# An antibody Fv against the sulfur carrier protein ThiS

The surface this antibody covers on ThiS, from a Bacteroidales bacterium, consists mostly of loops and short helices. It mixes exposed hydrophobic side chains with polar and acidic ones. All structures and binding effects here are computed estimates, which only experiments could confirm.

Target: MTIYLNNEPIKLEKSIFLSDFLKQKNISTQGIAIAIDQTIIPRTQWEETLLMPDQKILIIHAVTGG

Starting Fv: VH: DVQLQESGPGLVKPSQSLSLTCTVTGYSITSSFLSNWIRQFPGNKLEWMGYISYTGNTYYNPSLKSRISITRDTSKNQFFLQLNSVTTEDTATYYCAIVRRGKSYWGQGTLVTVSA VL: DIVLTQSPTIMSVSPGEKVTLTCSASSSVTSELFYWYQQKPGSSPKVWIYSTSKLASGVPARFSGSGSGTSYSLTISSMEAEDAASYFCLQLDSTTMTFGGGTKLELK

Numbering is sequential along each chain and follows no antibody scheme. Antibody residues carry a VH or VL label, and unlabelled residues belong to ThiS. Each step applies one or more swaps to the template, the best design so far, and is judged against it.

## The light chain beside ThiS S15

Step 1, VL L33N, leaves predicted affinity about the same. In CDR-L1, the leucine rests against S15, F17 and L50, whereas asparagine makes a hydrogen bond to the S15 backbone. Across the interface, VH S32 loses its packing and backbone hydrogen bond with Q45. The new polar contact may roughly offset these losses, and the template keeps leucine.

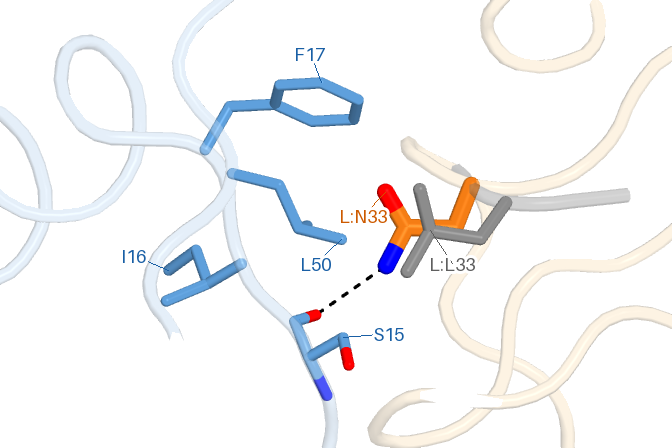
VL L33N near ThiS S15, F17 and L50, with the old side chain gray, the new one orange and target residues blue. Each close-up shows one of several predicted models, with close polar atoms joined by dashes; the text counts only contacts that most of the models share.

With VL S94D in step 2, predicted affinity is again essentially unchanged. This CDR-L3 serine bonds to S15 through its backbone. The aspartate variant cannot be placed reliably on ThiS, so the fate of that bond is uncertain. Serine stays.

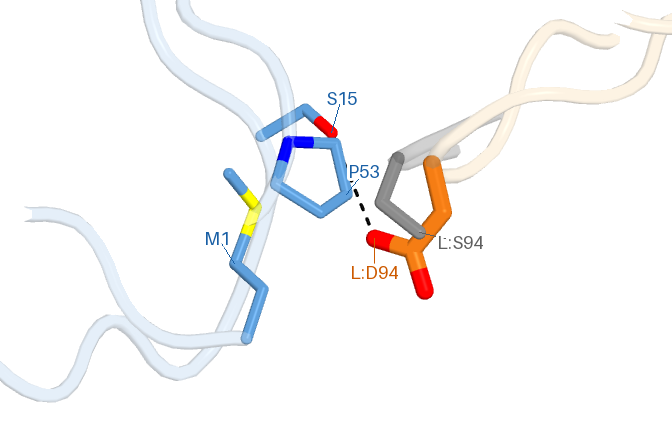
VL S94D with ThiS M1, S15 and P53.

Step 3 tries VL S94P, and predicted affinity holds level. Proline, which has no backbone NH to donate, only grazes S15, and the hydrogen bond is gone. That bond therefore seems to contribute little. The swap is not kept.

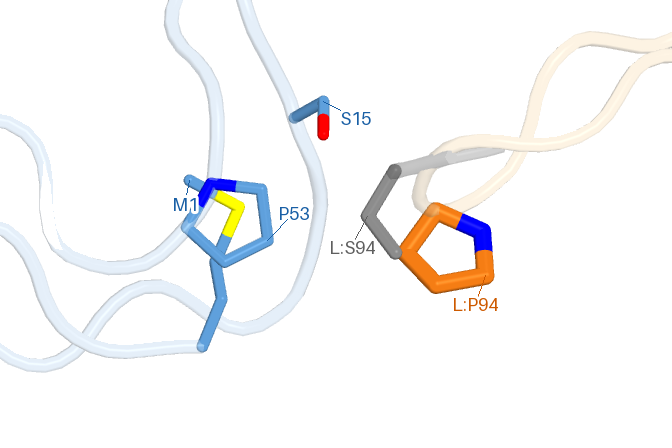
VL S94P beside ThiS M1, S15 and P53.

## Contacts on either flank

In step 4, VH F33G + VH Y54F makes no appreciable difference to predicted affinity. Glycine in CDR-H1 gives up the phenylalanine's contact with E48. In CDR-H2, the new phenylalanine still lies against I41 and T49, but lacks the hydroxyl that bonded to Q55 and the L50 backbone. VH S32 also loses hydrogen bonds to Q45 and T49. The contacts do not explain why these losses are tolerated, and neither swap is retained.

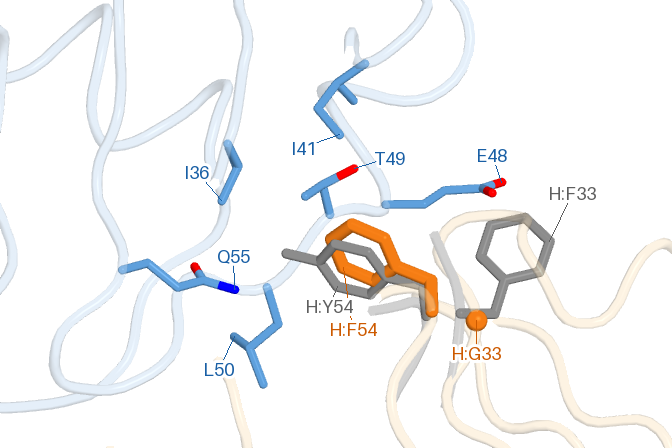
VH F33G + VH Y54F among ThiS I41, E48, T49, L50 and Q55.

Predicted affinity stays much the same in step 5, VL T30E. The CDR-L1 threonine hardly reaches K14, while glutamate lies along it and forms a salt bridge. Exposed charges are already well solvated, which may be why pairing them gains so little. The template is unchanged.

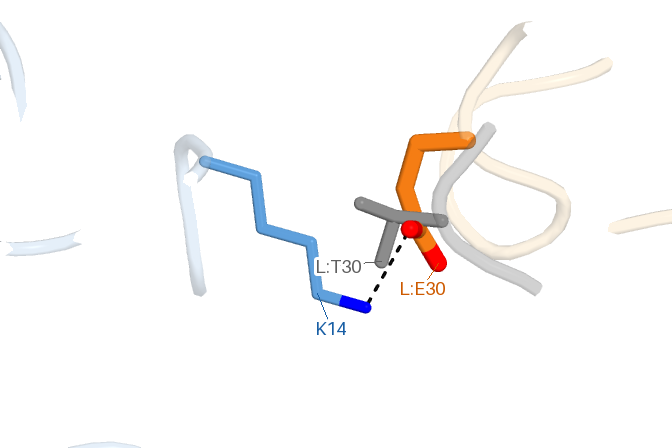
VL T30E next to ThiS K14.

Step 6 combines VH R101T + VL V29T, and predicted affinity decreases. The CDR-H3 arginine rests on F17, forms a salt bridge with D20 and bonds to the E47 backbone, whereas the CDR-L1 valine merely brushes K14. Threonine is too short and lacks the charge to replace arginine, making that swap the likelier cause. However, the variant's pose is unreliable and the swaps are not separated. Both are dropped.

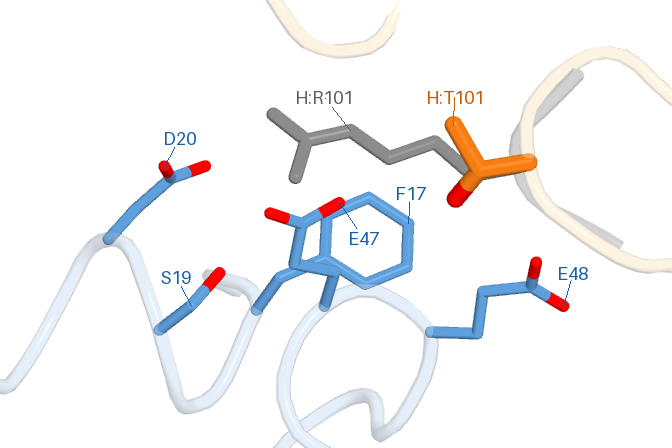
VH R101T, overlaid on the template's pose, with ThiS F17, D20 and E47.

For step 7, VH S32K + VH Y59H + VH R101K + VL T95K, predicted affinity also decreases. In the template, VH S32 bonds to Q45 and T49, VH Y59 contacts M52, and VL T95 contacts P53. Lysine at VH 101 keeps the charge but lacks arginine's broad hydrogen-bonding head. With no dependable pose and several sites altered, the loss cannot be assigned, and the set is discarded.

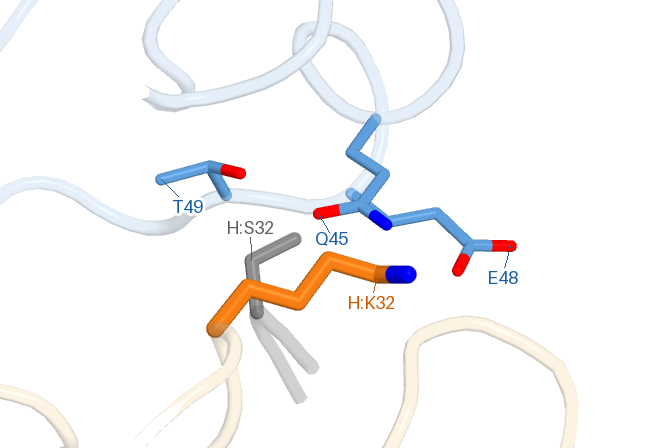
VH S32K facing ThiS Q45, E48 and T49.

## Around ThiS K14, M52 and E48

Step 8 is VL T30N, and predicted affinity increases. Where threonine only skimmed K14, asparagine rests against it and hydrogen-bonds to the S15 backbone. Glutamate also reached K14 without a benefit, so the backbone bond from a neutral amide is the plausible difference. The swap enters the template.

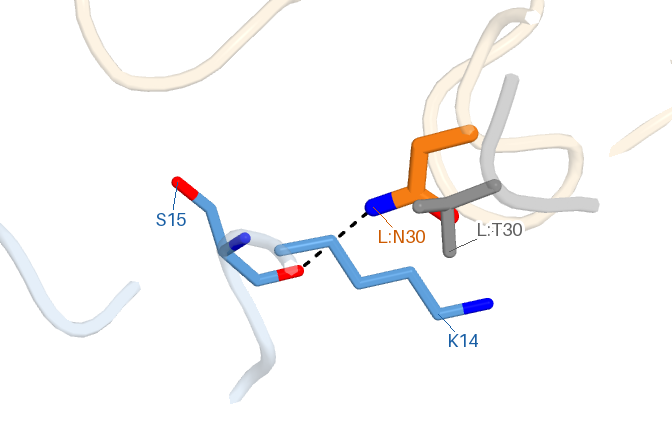
VL T30N with ThiS K14 and S15.

An increase in predicted affinity follows VH Y51F in step 9. Both rings sit against M52 from CDR-H2, so the contacts alone do not account for it. The tyrosine hydroxyl has no hydrogen-bond partner on ThiS, and removing it may lower the cost of burying the ring beside methionine. Phenylalanine is carried forward.

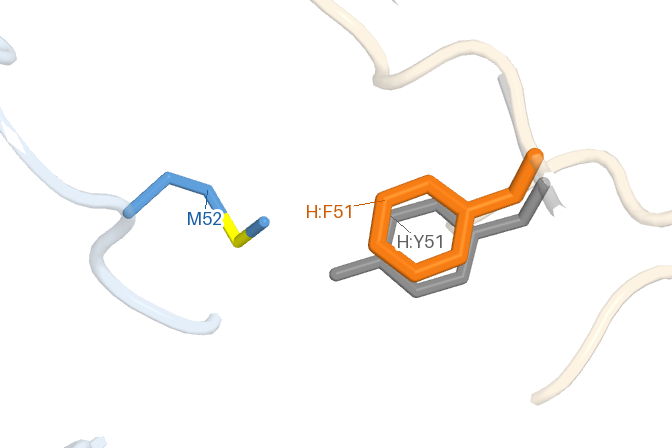
VH Y51F against ThiS M52.

Step 10, VH R100S + VL D93W, increases predicted affinity. In CDR-H3, arginine's packing and salt bridge with E48 give way to a serine hydrogen bond. In CDR-L3, an aspartate that scarcely meets S15 becomes a tryptophan lying against K14, whose long aliphatic stem suits an aromatic face. VH Y54 also gains contact with M52, while VL S94 loses contact with P53. Either swap could be responsible, and both join the template.

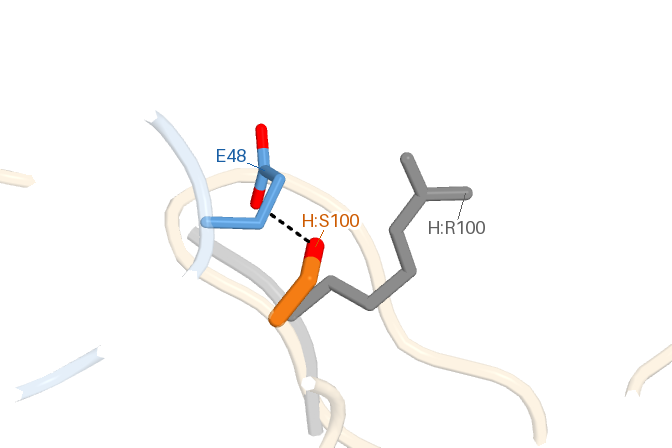
VH R100S beside ThiS E48.

## The heavy chain around ThiS I41

In step 11, VH Y54F + VH S100R decreases predicted affinity. Arginine recovers its packing and salt bridge with E48. Phenylalanine keeps I41 and T49, but loses M52 and the hydrogen bonds to Q55 and the L50 backbone, and VH S53 slips off M52 too. The restored charge pair evidently does not make up for the other changes, though neither swap is isolated. The template stands.

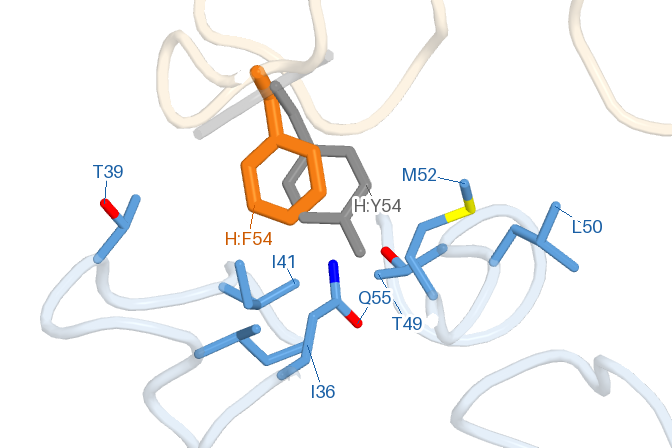
VH Y54F with ThiS I41, T49, L50, M52 and Q55.

Step 12 makes VH F33G + VH S53I + VH Y54F + VH T55N, and predicted affinity increases. This time VH F54 lies against I36, T39 and I41, leaving the tyrosine's hydrogen bonds and its contacts with T49 and M52. VH N55 bonds to D37, which threonine only approached. VH I53 just brushes M52 and Q55, where serine sat against M52, and VH G33 has no lasting contact with ThiS.

Elsewhere, VH R101 gains packing with E48 and VL T95 with M52. Hydrogen bonds from VH S31 to Q45, VH S100 to E48 and the VH R101 backbone to E48 disappear. Since VH F33G + VH Y54F gave no gain on the starting design, the neighboring swaps may help seat the ring on a more hydrophobic patch, although the template has also changed in between. All four are kept.

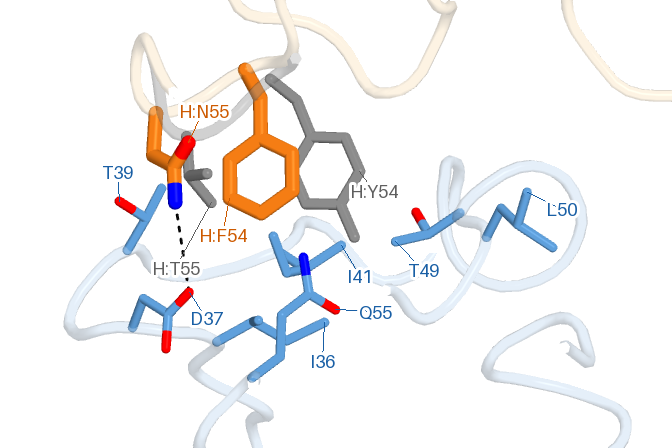
VH Y54F + VH T55N near ThiS I36, D37, T39 and I41.

## Across ThiS F17, L50 and M52

Predicted affinity decreases sharply in step 13, VH S100N + VH R101M + VL N30E + VL L33F. Methionine cannot reproduce arginine's salt bridge to D20, and glutamate removes the amide that bonds to the S15 backbone. Phenylalanine adds bulk where leucine meets F17 and L50, and asparagine enlarges the serine beside E48. The variant has no trustworthy pose, so these are only possible causes. None is adopted.

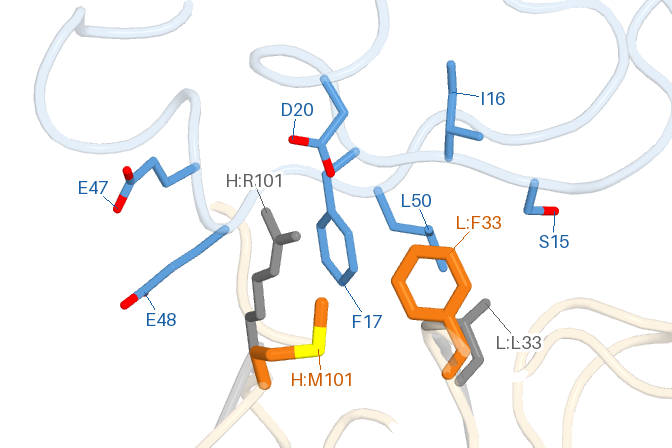
VH R101M + VL L33F, overlaid on the template's pose, with ThiS F17, D20, E47 and L50.

Step 14, VH Y59H, has little effect on predicted affinity. The smaller, more polar ring fails to hold tyrosine's contact with M52. VL T95 also leaves M52, but VH I53 settles against it, perhaps compensating. Tyrosine remains.

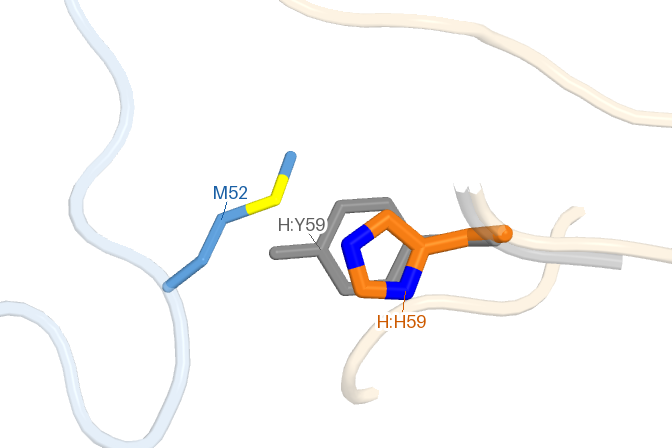
VH Y59H near ThiS M52.

With VH S32Q + VH N55L + VH Y59W + VH K103Y in step 15, predicted affinity decreases. Glutamine keeps side-chain bonds to Q45 and T49 and adds packing with Q45 and E48, but serine's backbone bond is lost. Tryptophan still contacts M52, and tyrosine bonds to and rests on E48, which lysine hardly reached. VL S94 gains a backbone bond to S15.

Against these gains, leucine touches D37 and T39 without asparagine's hydrogen bond, VH F54 loses I36 and T39, and VH S100 loses E48. Disruption of the CDR-H2 arrangement is a plausible but unisolated cause. The swaps are set aside.

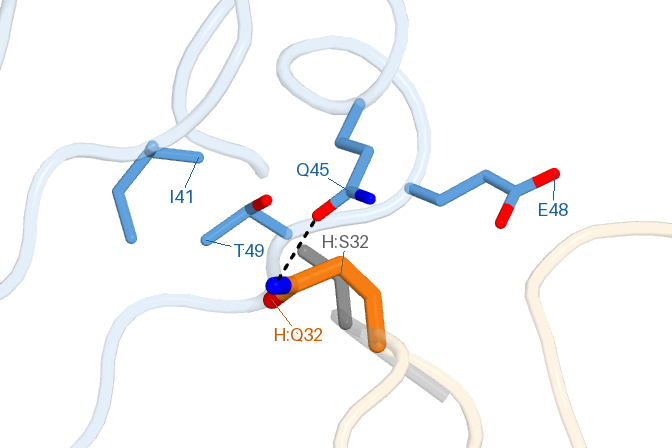
VH S32Q with ThiS Q45, E48 and T49.

Step 16, VL L92N, brings a large decrease in predicted affinity. The CDR-L3 leucine sits against L50, while the similarly sized but polar asparagine makes only glancing contact. VL T95 also loses M52. New packing between VH S32 and Q45 and a hydrogen bond from VH S100 to E48 do not compensate, suggesting that hydrophobic cover for L50 matters greatly. Leucine is retained.

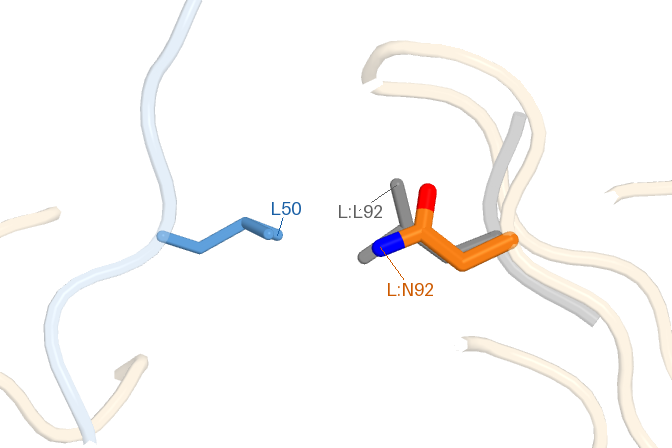
VL L92N beside ThiS L50.

## What the ThiS surface favors

The best design is the template from step 12, with a confidently modelled interface and much higher predicted affinity than the start. It carries VH F33G + VH Y51F + VH S53I + VH Y54F + VH T55N + VH R100S, along with VL T30N + VL D93W.

Final Fv: VH: DVQLQESGPGLVKPSQSLSLTCTVTGYSITSSGLSNWIRQFPGNKLEWMGFIIFNGNTYYNPSLKSRISITRDTSKNQFFLQLNSVTTEDTATYYCAIVSRGKSYWGQGTLVTVSA VL: DIVLTQSPTIMSVSPGEKVTLTCSASSSVNSELFYWYQQKPGSSPKVWIYSTSKLASGVPARFSGSGSGTSYSLTISSMEAEDAASYFCLQLWSTTMTFGGGTKLELK

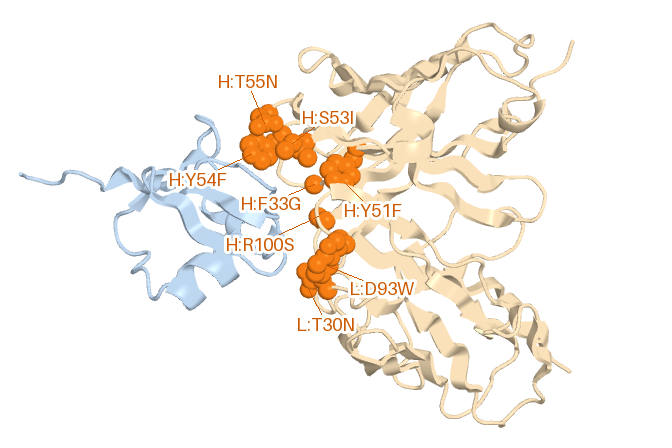
The final complex, with ThiS pale blue, the Fv pale orange and side chains that differ from the start as orange spheres.

The clearest predicted preferences come from single swaps: leucine at VL 92 against L50, phenylalanine at VH 51 against M52, and asparagine at VL 30 reaching the S15 backbone. Combined swaps also favor VH F54 on I36, T39 and I41 with VH N55 bonding to D37, and VL W93 along K14 together with a small serine at VH 100.

The predictions support keeping VH R101, which spans F17, D20, E47 and E48, and VH S32 at Q45 and T49. Every variant replacing either fares worse, though always with other swaps present. VL 33, VL 94 and VH 59 tolerate the single swaps tried. VL E32 remains near the like-charged D20, a possible repulsion left untested.

Overall, the predictions favor hydrophobic cover for the exposed nonpolar residues of ThiS, edged with well-placed hydrogen bonds. They argue against a polar side chain at VL 92, against disturbing the VH F54 and VH N55 pairing, and against relying on extra salt bridges to K14 or E48.